# Tuning a nanobody against a CcmK/EutM microcompartment protein

The nanobody covers a mostly helical surface of the microcompartment protein CcmK/EutM from Pseudomonadota, where hydrophobic side chains lie among polar and charged ones. All structures here are modelled, so every effect on binding is a prediction, not a measurement.

Target, possibly one domain of the protein: MEKDLARHVIRVAFRNAAELQGLLVLLKEHCSAEEYKVYAAGIASAIDGIGAGLTNKVLSSHPDLAEEIEASLAKYDRLI

Starting nanobody: QVQLQESGGGLVMTGGSLRLSCAVSGRTSFGYITAWFRQAPGKEREFVSGMSVLSGRTYSADSVKDRFTISRDKTKNTVYLQMNSLKPEDTAVYYCAAGSGVRLSSGTNDDKYPYWGQGTQVTVSS

Here is the predicted structure of the unmutated complex.
């Protein structure tokens, strides 16, 4: 895939993983401990799937993007 | 899924040093945060130090920031916590935690981390 599409895929992957992690805070606050454990396991699996299925695969074919991503996170505390 | 295993805990005298290791195994995603937490008996678990493995940025609690250093060995997929000038108040079980897509600025909350090790005991004696 072209590099600009690769950047977009990685941006979407990072944003969605962060949003799913935000659910853990909400669910812990409003669910029983037993219910929270079920959803936390599911959310962890989903986040790993995003990383393994999208982020890692894009970076294997576009390894130079890793340095670009690191620079963005260092400068802005987010990927832009 | 990710598995975390802490090691390097033990008994040390006040003023001494220890290095904790967190071995990360299983399916790892690029761009995750690894953090150390600790829990003393009868207290809430508290953040110690964290690292974005992609950006290399680190963040440490004020109580330890000039004594503890977090680092990473990319070749071994291992994160370290170097603890210097140890005090009896550092006595706790130390936990390694990991989370994909966590922003470092919010990584001080243990709720952000789906993956946890079993812990390693650090005891600092007078």
């Amino acid at each position: 895939m072209e590099k600009d599409l690769a950047r977009h895929v990685i941006r979407v992957a990072f944003r969605n993983a962060a949003e799913l992690q935000g659910l853990l805070v909400l669910l812990k606050e409003h669910c029983s401990a037993e219910e929270y454990k079920v959803y936390a396991a599911g959310i962890a699996s989903a986040i790993d799937g995003i990383g393994a299925g999208l982020t890692n695969k894009v970076l294997s074919s576009h390894p130079d993007l890793a340095e670009e991503i690191e620079a963005s996170l260092a400068k802005y505390d987010r990927l832009i | 899924q990710v598995q975390l295993q802490e090691s390097g805990g033990g008994l040390v005298m006040t003023g001494g040093s220890l290095r904790l290791s967190c071995a990360v195994s299983g399916r790892t995603s690029f761009g995750y945060i690894t953090a150390w937490f600790r829990q003393a008996p009868g207290k809430e678990r508290e953040f110690v130090s964290g690292m974005s493995v992609l950006s290399g940025r680190t963040y440490s609690a004020d109580s330890v920031k000039d004594r503890f250093t977090i680092s990473r060995d990319k070749t071994k997929n291992t994160v370290y916590l170097q603890m210097n000038s140890l005090k009896p108040e550092d006595t706790a079980v130390y936990y390694c935690a990991a989370g994909s897509g966590v922003r470092l600025s919010s990584g001080t909350n243990d709720d952000k981390y789906p993956y946890w090790g079993q812990g390693t005991q650090v005891t600092v004696s007078s």

Numbering runs sequentially along each chain, without an antibody scheme. Mutations are always in the nanobody, whose binding loops are CDR1, CDR2 and CDR3. Each design is made from, and compared with, the best so far, called the working design.

## G31N/S100K

Problem: What do larger polar residues in CDR1 and CDR3 do?

Solution: G31N/S100K is predicted to impair binding. Gly31 has no steady contact, while Ser100 rests on target Ile47 and hydrogen-bonds through its backbone to target Gln21. Lysine may crowd that spot, but the mutant cannot be placed reliably and neither mutation is isolated.

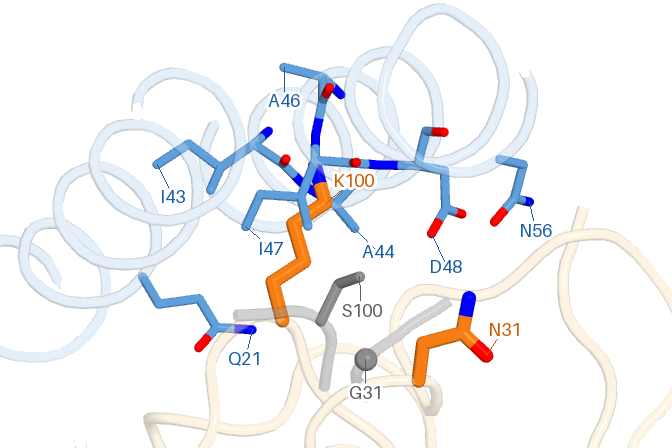
S100K and G31N laid onto the earlier pose near target Gln21, Ile47 and Asn56, with old side chains gray, new ones orange and target residues blue. Here and below, any dashes link polar atoms that lie close in one sampled model; some don't hold up in repeat predictions, and the text doesn't count them.

## F30P

Problem: How does proline fare in CDR1?

Solution: With F30P, predicted affinity is lower. Phe30 lies against target Thr55, Leu59 and Ala66, with a backbone hydrogen bond to Asn56. Proline restricts the backbone and lacks an amide hydrogen, which may disturb that bond, though no dependable pose emerges.

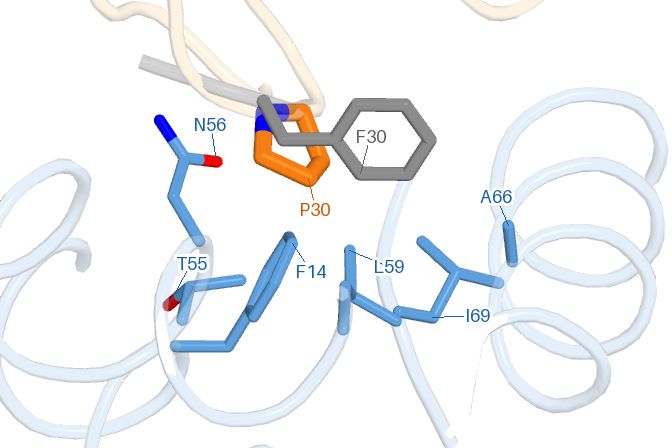
F30P beside target Thr55, Asn56, Leu59 and Ala66.

## S55Y/V102Y

Problem: What happens with tyrosines in CDR2 and CDR3?

Solution: S55Y/V102Y weakens the modelled interaction. Ser55 touches target Leu73, and Val102 touches target Gln21. Either ring could be too bulky, but the mutant's placement is uncertain.

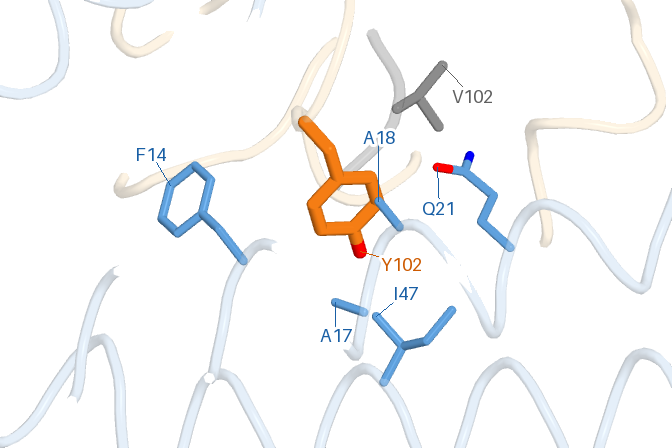
V102Y near target Phe14, Ala17 and Gln21.

## S55G/Y115W

Problem: What if a CDR2 side chain goes while a CDR3 ring grows?

Solution: S55G/Y115W leaves predicted affinity about level. Glycine removes the side chain beside target Leu73, and tryptophan lacks the hydroxyl of Tyr115, a residue that hydrogen-bonds to target Asp48 and the Ala44 backbone. Without a trustworthy pose, the tolerance is unexplained. The starting nanobody remains the working design.

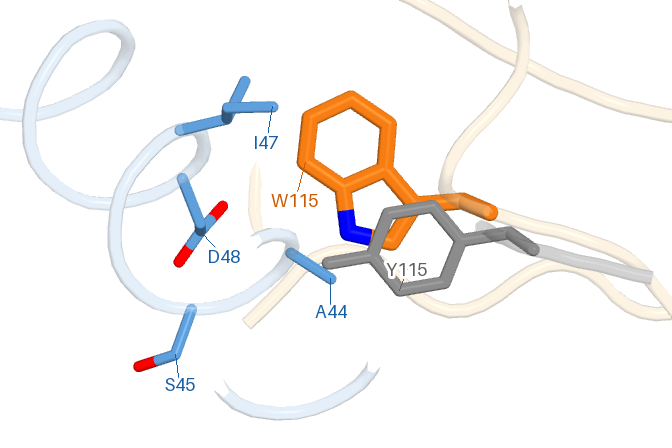
Y115W near target Ala44, Ile47 and Asp48.

## G101R/V102L/K112Y

Problem: How does CDR3 respond to a relocated positive charge and larger hydrophobic residues?

Solution: G101R/V102L/K112Y is predicted to improve binding. Gly101 only grazes the target, whereas Arg101 forms a salt bridge with target Glu70. Leu102 extends valine's contact with target Gln21 to Phe14 and Ala17, and Tyr112 trades lysine's contact with target Val25 for Gln21 and Leu24.

The pose also shifts. Nanobody Tyr32 and Asp111 gain hydrogen bonds to target Asp48 and Tyr36, respectively, while CDR2 loses its packing on target Leu73 and its salt bridge to Asp77. Charge pairing and broader packing may both help, and all three mutations enter the working design.

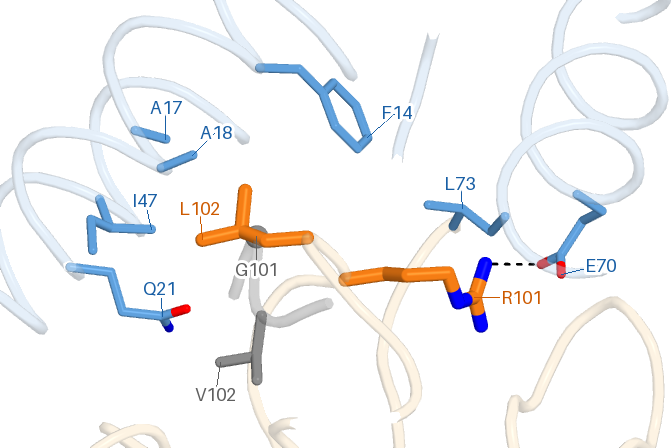
V102L and G101R near target Phe14, Ala17, Gln21 and Glu70.

## S52H/R101F

Problem: What do rings do in place of a CDR2 serine and a CDR3 arginine?

Solution: S52H/R101F makes little difference to predicted affinity. Ser52's hydrogen bond and Arg101's salt bridge to target Glu70 both vanish. His52 packs against target Leu73, while Phe101 only brushes Gln21. The new packing might offset the losses, but the pair is not kept.

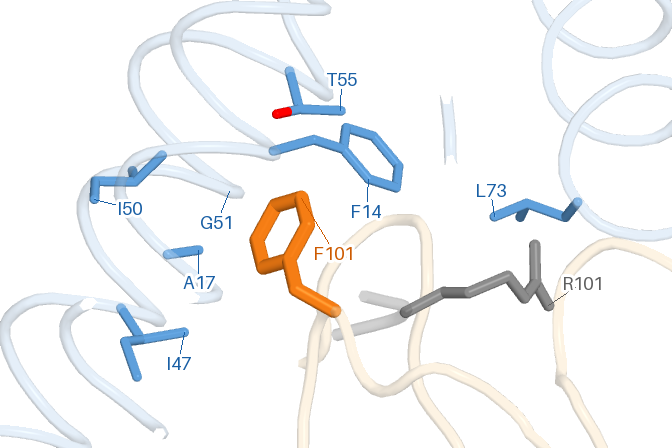
R101F near target Phe14, Ile47 and Leu73.

## L102N

Problem: How does a polar residue compare with leucine in CDR3?

Solution: After L102N, the modelled interaction is about as strong. Similar in size to leucine, asparagine still meets target Phe14 and Ala17, adds Ala18 and hydrogen-bonds to Gln21, although nanobody Tyr32 loses its bond to target Asp48. Fit may matter more here than hydrophobicity. Leu102 stays.

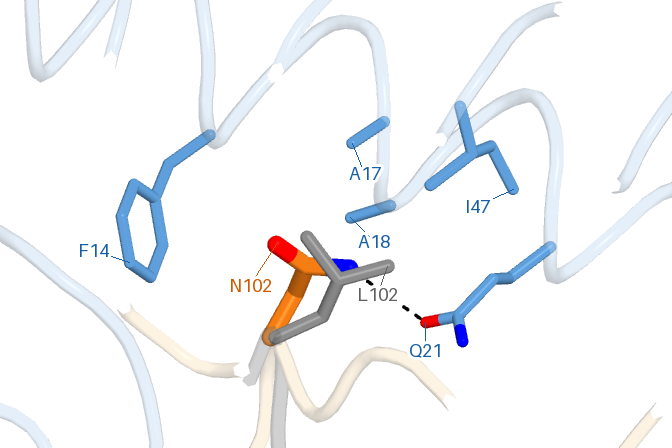
L102N among target Phe14, Ala17, Ala18 and Gln21.

## L54R

Problem: What does another positive charge do in CDR2?

Solution: Predicted binding hardly changes with L54R. Leu54 only skims target Glu70, and arginine likewise skims Glu70 and Ala66 without forming a salt bridge. A nearby opposite charge seems insufficient by itself, and Leu54 stays.

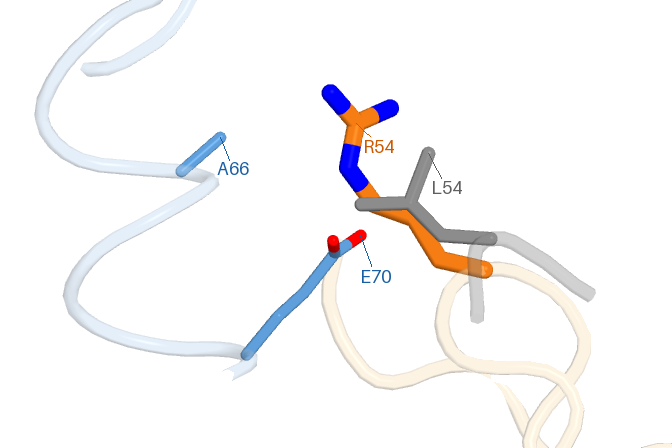
L54R near target Ala66 and Glu70.

## S105M/D111E/Y112S

Problem: What follows from lengthening two CDR3 side chains and shortening a third?

Solution: S105M/D111E/Y112S lowers predicted affinity. In the working design, Ser105 hydrogen-bonds to target Asp77, Asp111 engages target Lys28 and Tyr36, and Tyr112 covers target Gln21 and Leu24. Losing a hydroxyl, moving a charge or removing a ring could each cost something, and the mutant's pose is too uncertain to say.

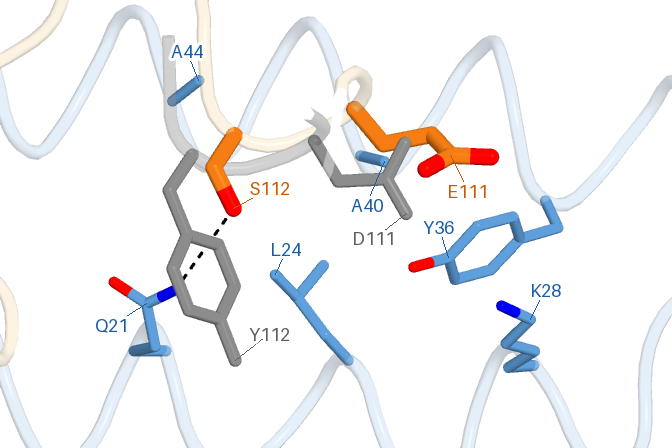
D111E and Y112S near target Gln21, Leu24, Lys28 and Tyr36.

## S29N

Problem: What does swapping a CDR1 hydroxyl for an amide do?

Solution: The modelled interaction gets stronger with S29N, which is carried forward. Ser29 has no steady contact in this pose, and Asn29 just reaches target Asn56. Elsewhere, nanobody Tyr112 gains target Val25 and Asp111 loses its bond to target Tyr36. These small changes do not clearly explain the gain.

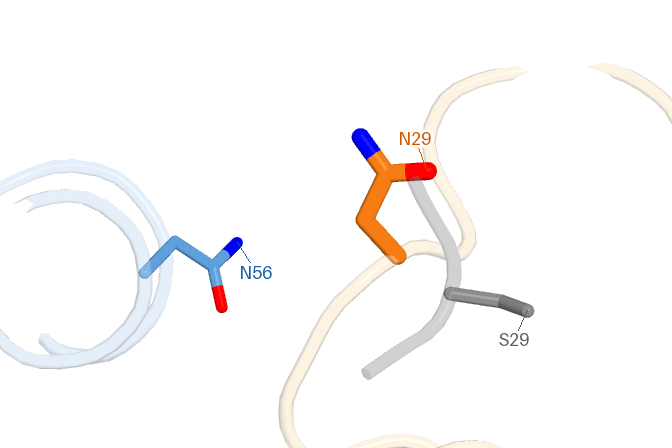
S29N beside target Asn56.

## S106W

Problem: How does tryptophan fare in the middle of CDR3?

Solution: S106W raises predicted affinity and is kept. Serine scarcely reaches target Gln21, but tryptophan spreads across Ala18, Gln21 and Gly22. Alanine and glycine leave a helix surface open, which probably lets the broad ring lie close.

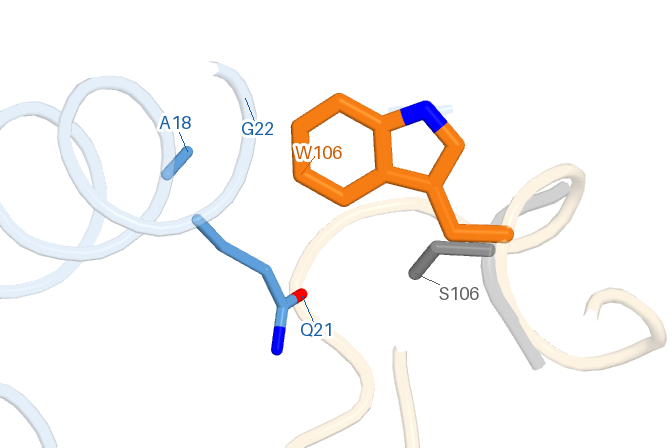
S106W against target Ala18, Gln21 and Gly22.

## S100A/L104M

Problem: What do two conservative CDR3 mutations do?

Solution: S100A/L104M is predicted to improve binding, and both are retained. Ala100 preserves serine's backbone hydrogen bond to target Gln21. Met104 keeps leucine's backbone bond to target Asp77, adds a bond between the two backbones, and nestles against Leu73, Ala74 and Asp77. Flexible methionine may fit this helix end better, though its effect is not isolated.

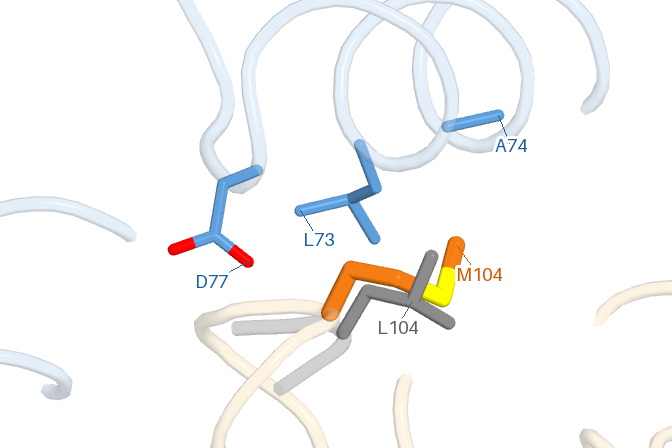
L104M beside target Leu73, Ala74 and Asp77.

## G31D/T34L

Problem: What happens when CDR1 gains an acid and a leucine?

Solution: Predicted affinity is higher with G31D/T34L, so both join the working design. Asp31 touches target Phe14, where glycine made no lasting contact. Neither threonine nor leucine at 34 engages the target steadily. Added packing or a better-supported loop could be responsible.

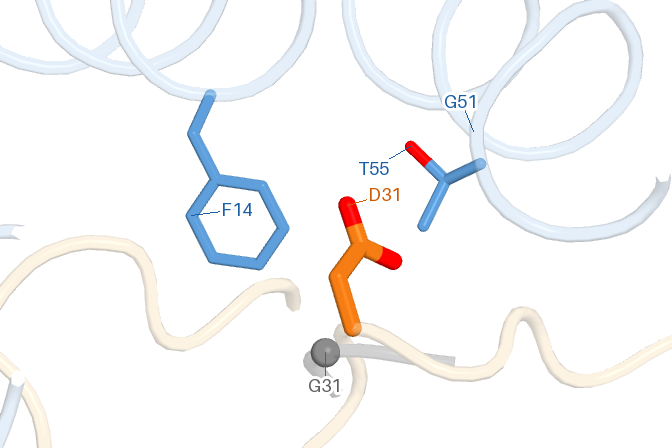
G31D near target Phe14, Gly51 and Thr55.

## R101A

Problem: What does trimming a CDR3 arginine to alanine do?

Solution: R101A makes the modelled interaction much weaker. The salt bridge to target Glu70 disappears, and alanine hardly reaches Gln21. Nanobody Leu54, Leu102 and Met104 also lose packing, suggesting that Arg101 steadies the wider interface. The neutral S52H/R101F result, on an earlier working design, hints that bulk or a neighbouring mutation can sometimes compensate.

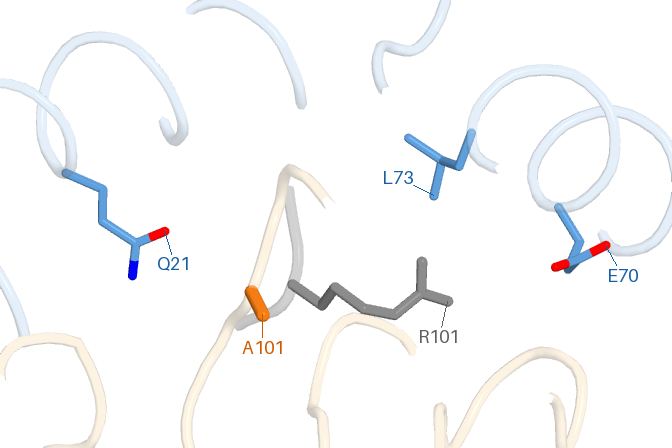
R101A near target Gln21, Glu70 and Leu73.

## S52R/R101L

Problem: What if arginine appears in CDR2 while leucine replaces one in CDR3?

Solution: With S52R/R101L, predicted affinity is far lower. Arg52 lies on target Leu73 and Leu101 on target Phe14 and Ala17, so both positions give up their bonds to Glu70. Nanobody Asn29 also loses the hydrogen bonds it now makes to target Asp48 and Asn56. The new packing apparently cannot repay these losses.

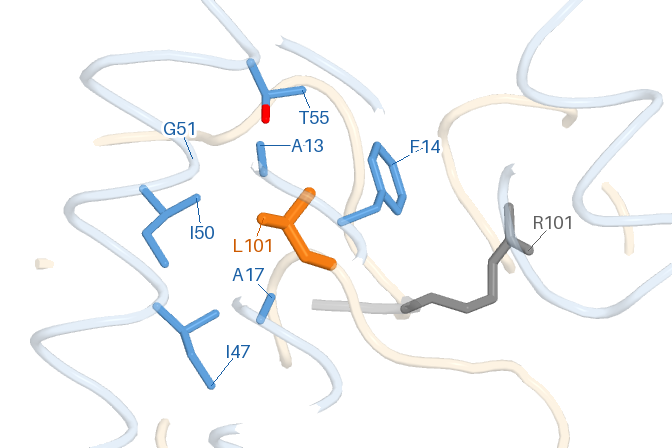
R101L near target Phe14, Ala17 and Ile47.

## P114Y

Problem: How does tyrosine compare with proline late in CDR3?

Solution: P114Y leaves the modelled interaction essentially unchanged. Proline touches target Ala44, while tyrosine also reaches Leu24 and Ile47 and hydrogen-bonds to Gln21. Losing proline's rigidity might cancel the extra contacts, and the mutation is not adopted here.

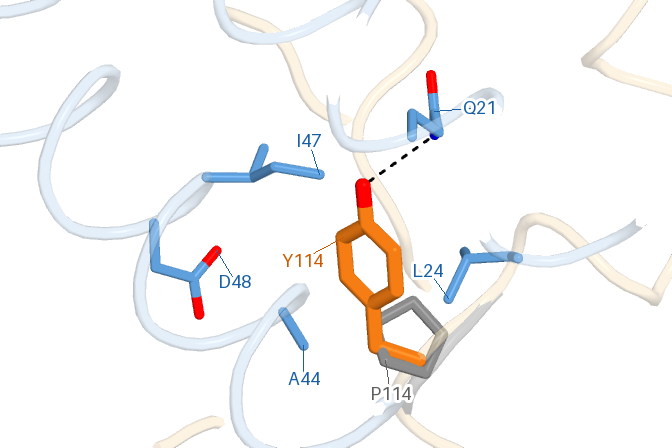
P114Y among target Gln21, Leu24, Ala44 and Ile47.

## N29R/D31S

Problem: What does a more positive CDR1 do?

Solution: N29R/D31S is predicted to impair binding. Asn29 hydrogen-bonds to target Asn56 and the Asp48 backbone, whereas arginine only grazes that stretch. Ser31 loosens aspartate's contact with target Phe14. Either loss could account for the decline.

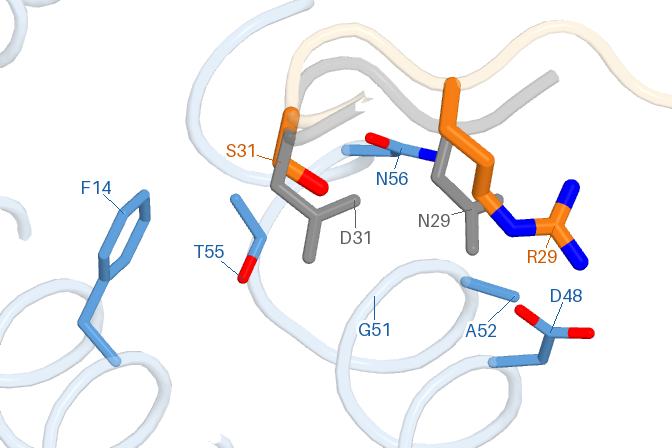
N29R and D31S near target Phe14, Asp48 and Asn56.

## S55T/R101A

Problem: How does alanine at 101 fare alongside threonine in CDR2?

Solution: S55T/R101A gives a weaker modelled interaction. Thr55 packs against target Ala66, Glu67 and Glu70 but lacks serine's hydrogen bond to Glu70, and Ala101 again forfeits the salt bridge. The drop is smaller than with R101A alone, so threonine may partly compensate.

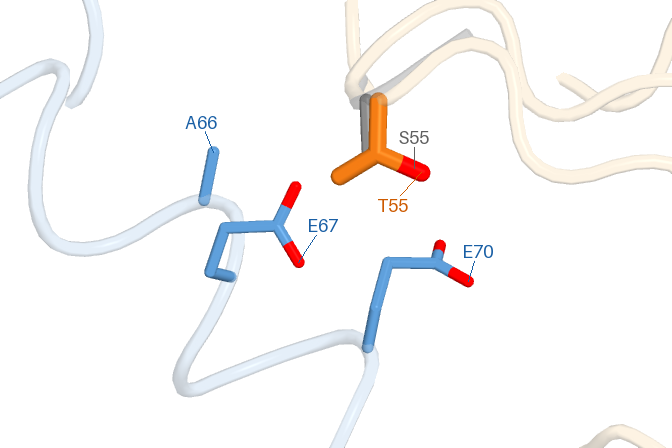
S55T beside target Ala66, Glu67 and Glu70.

## F30D/P114Y

Problem: What happens when a CDR1 aspartate accompanies tyrosine at 114?

Solution: F30D/P114Y is predicted to improve binding, and both are kept. Like phenylalanine, Asp30 touches target Asn56 and Leu59 and makes the backbone bond to Asn56. Tyr114 adds target Ile47 to proline's Ala44 contact, and nanobody Asn29 gains target Ala52. Since P114Y alone was neutral, F30D or the combination seems responsible, though the contacts hardly show why.

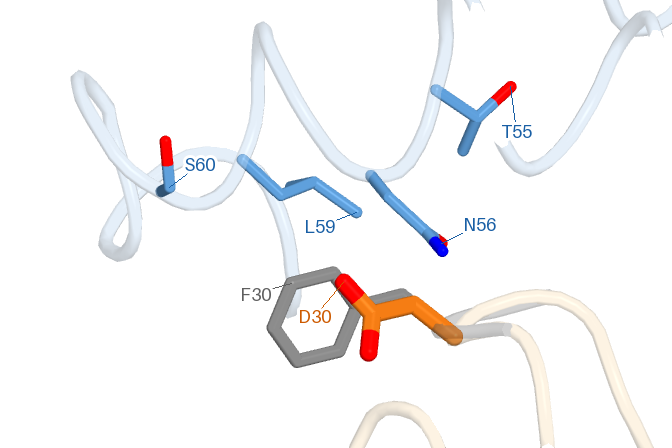
F30D near target Thr55, Asn56 and Leu59.

## What the target wants from a binder

The best design overall carries S29N/F30D/G31D/T34L/S100A/G101R/V102L/L104M/S106W/K112Y/P114Y. Its interface is modelled with confidence, and its predicted affinity is far higher than at the start.

Final nanobody: QVQLQESGGGLVMTGGSLRLSCAVSGRTNDDYILAWFRQAPGKEREFVSGMSVLSGRTYSADSVKDRFTISRDKTKNTVYLQMNSLKPEDTAVYYCAAGARLRMSWGTNDDYYYYWGQGTQVTVSS

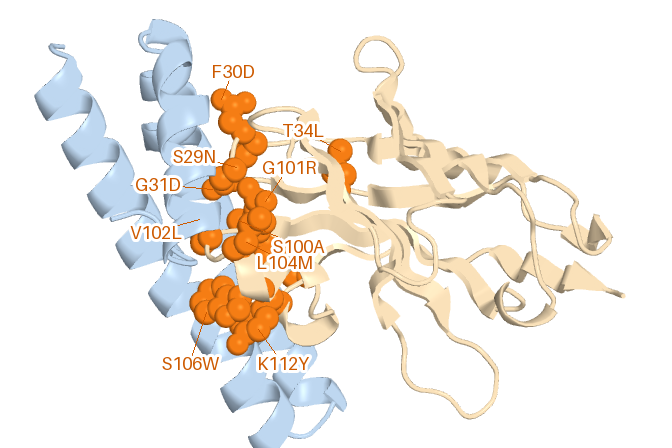
The final complex, with the target pale blue, the nanobody pale orange and side chains that differ from the start as orange spheres.

The predictions favor polar partners for target Glu70, above all arginine at 101, accompanied by serines at 52 and 55. They favor a broad ring at 106 over target Ala18 and Gly22, and a medium-sized residue at 102 against target Phe14 and Ala17. The best model also has Met104 and Ser105 gripping target Asp77, Asp111 pairing with target Lys28, Tyr112 covering target Gln21 and Val25, and Tyr32 and Tyr115 bonding to target Asp48.

In CDR1, the predictions favor compact polar residues: asparagine at 29 and a backbone at 30 able to bond to target Asn56. They argue against proline at 30, alanine at 101, and generally against trading hydrogen bonds and salt bridges for packing alone.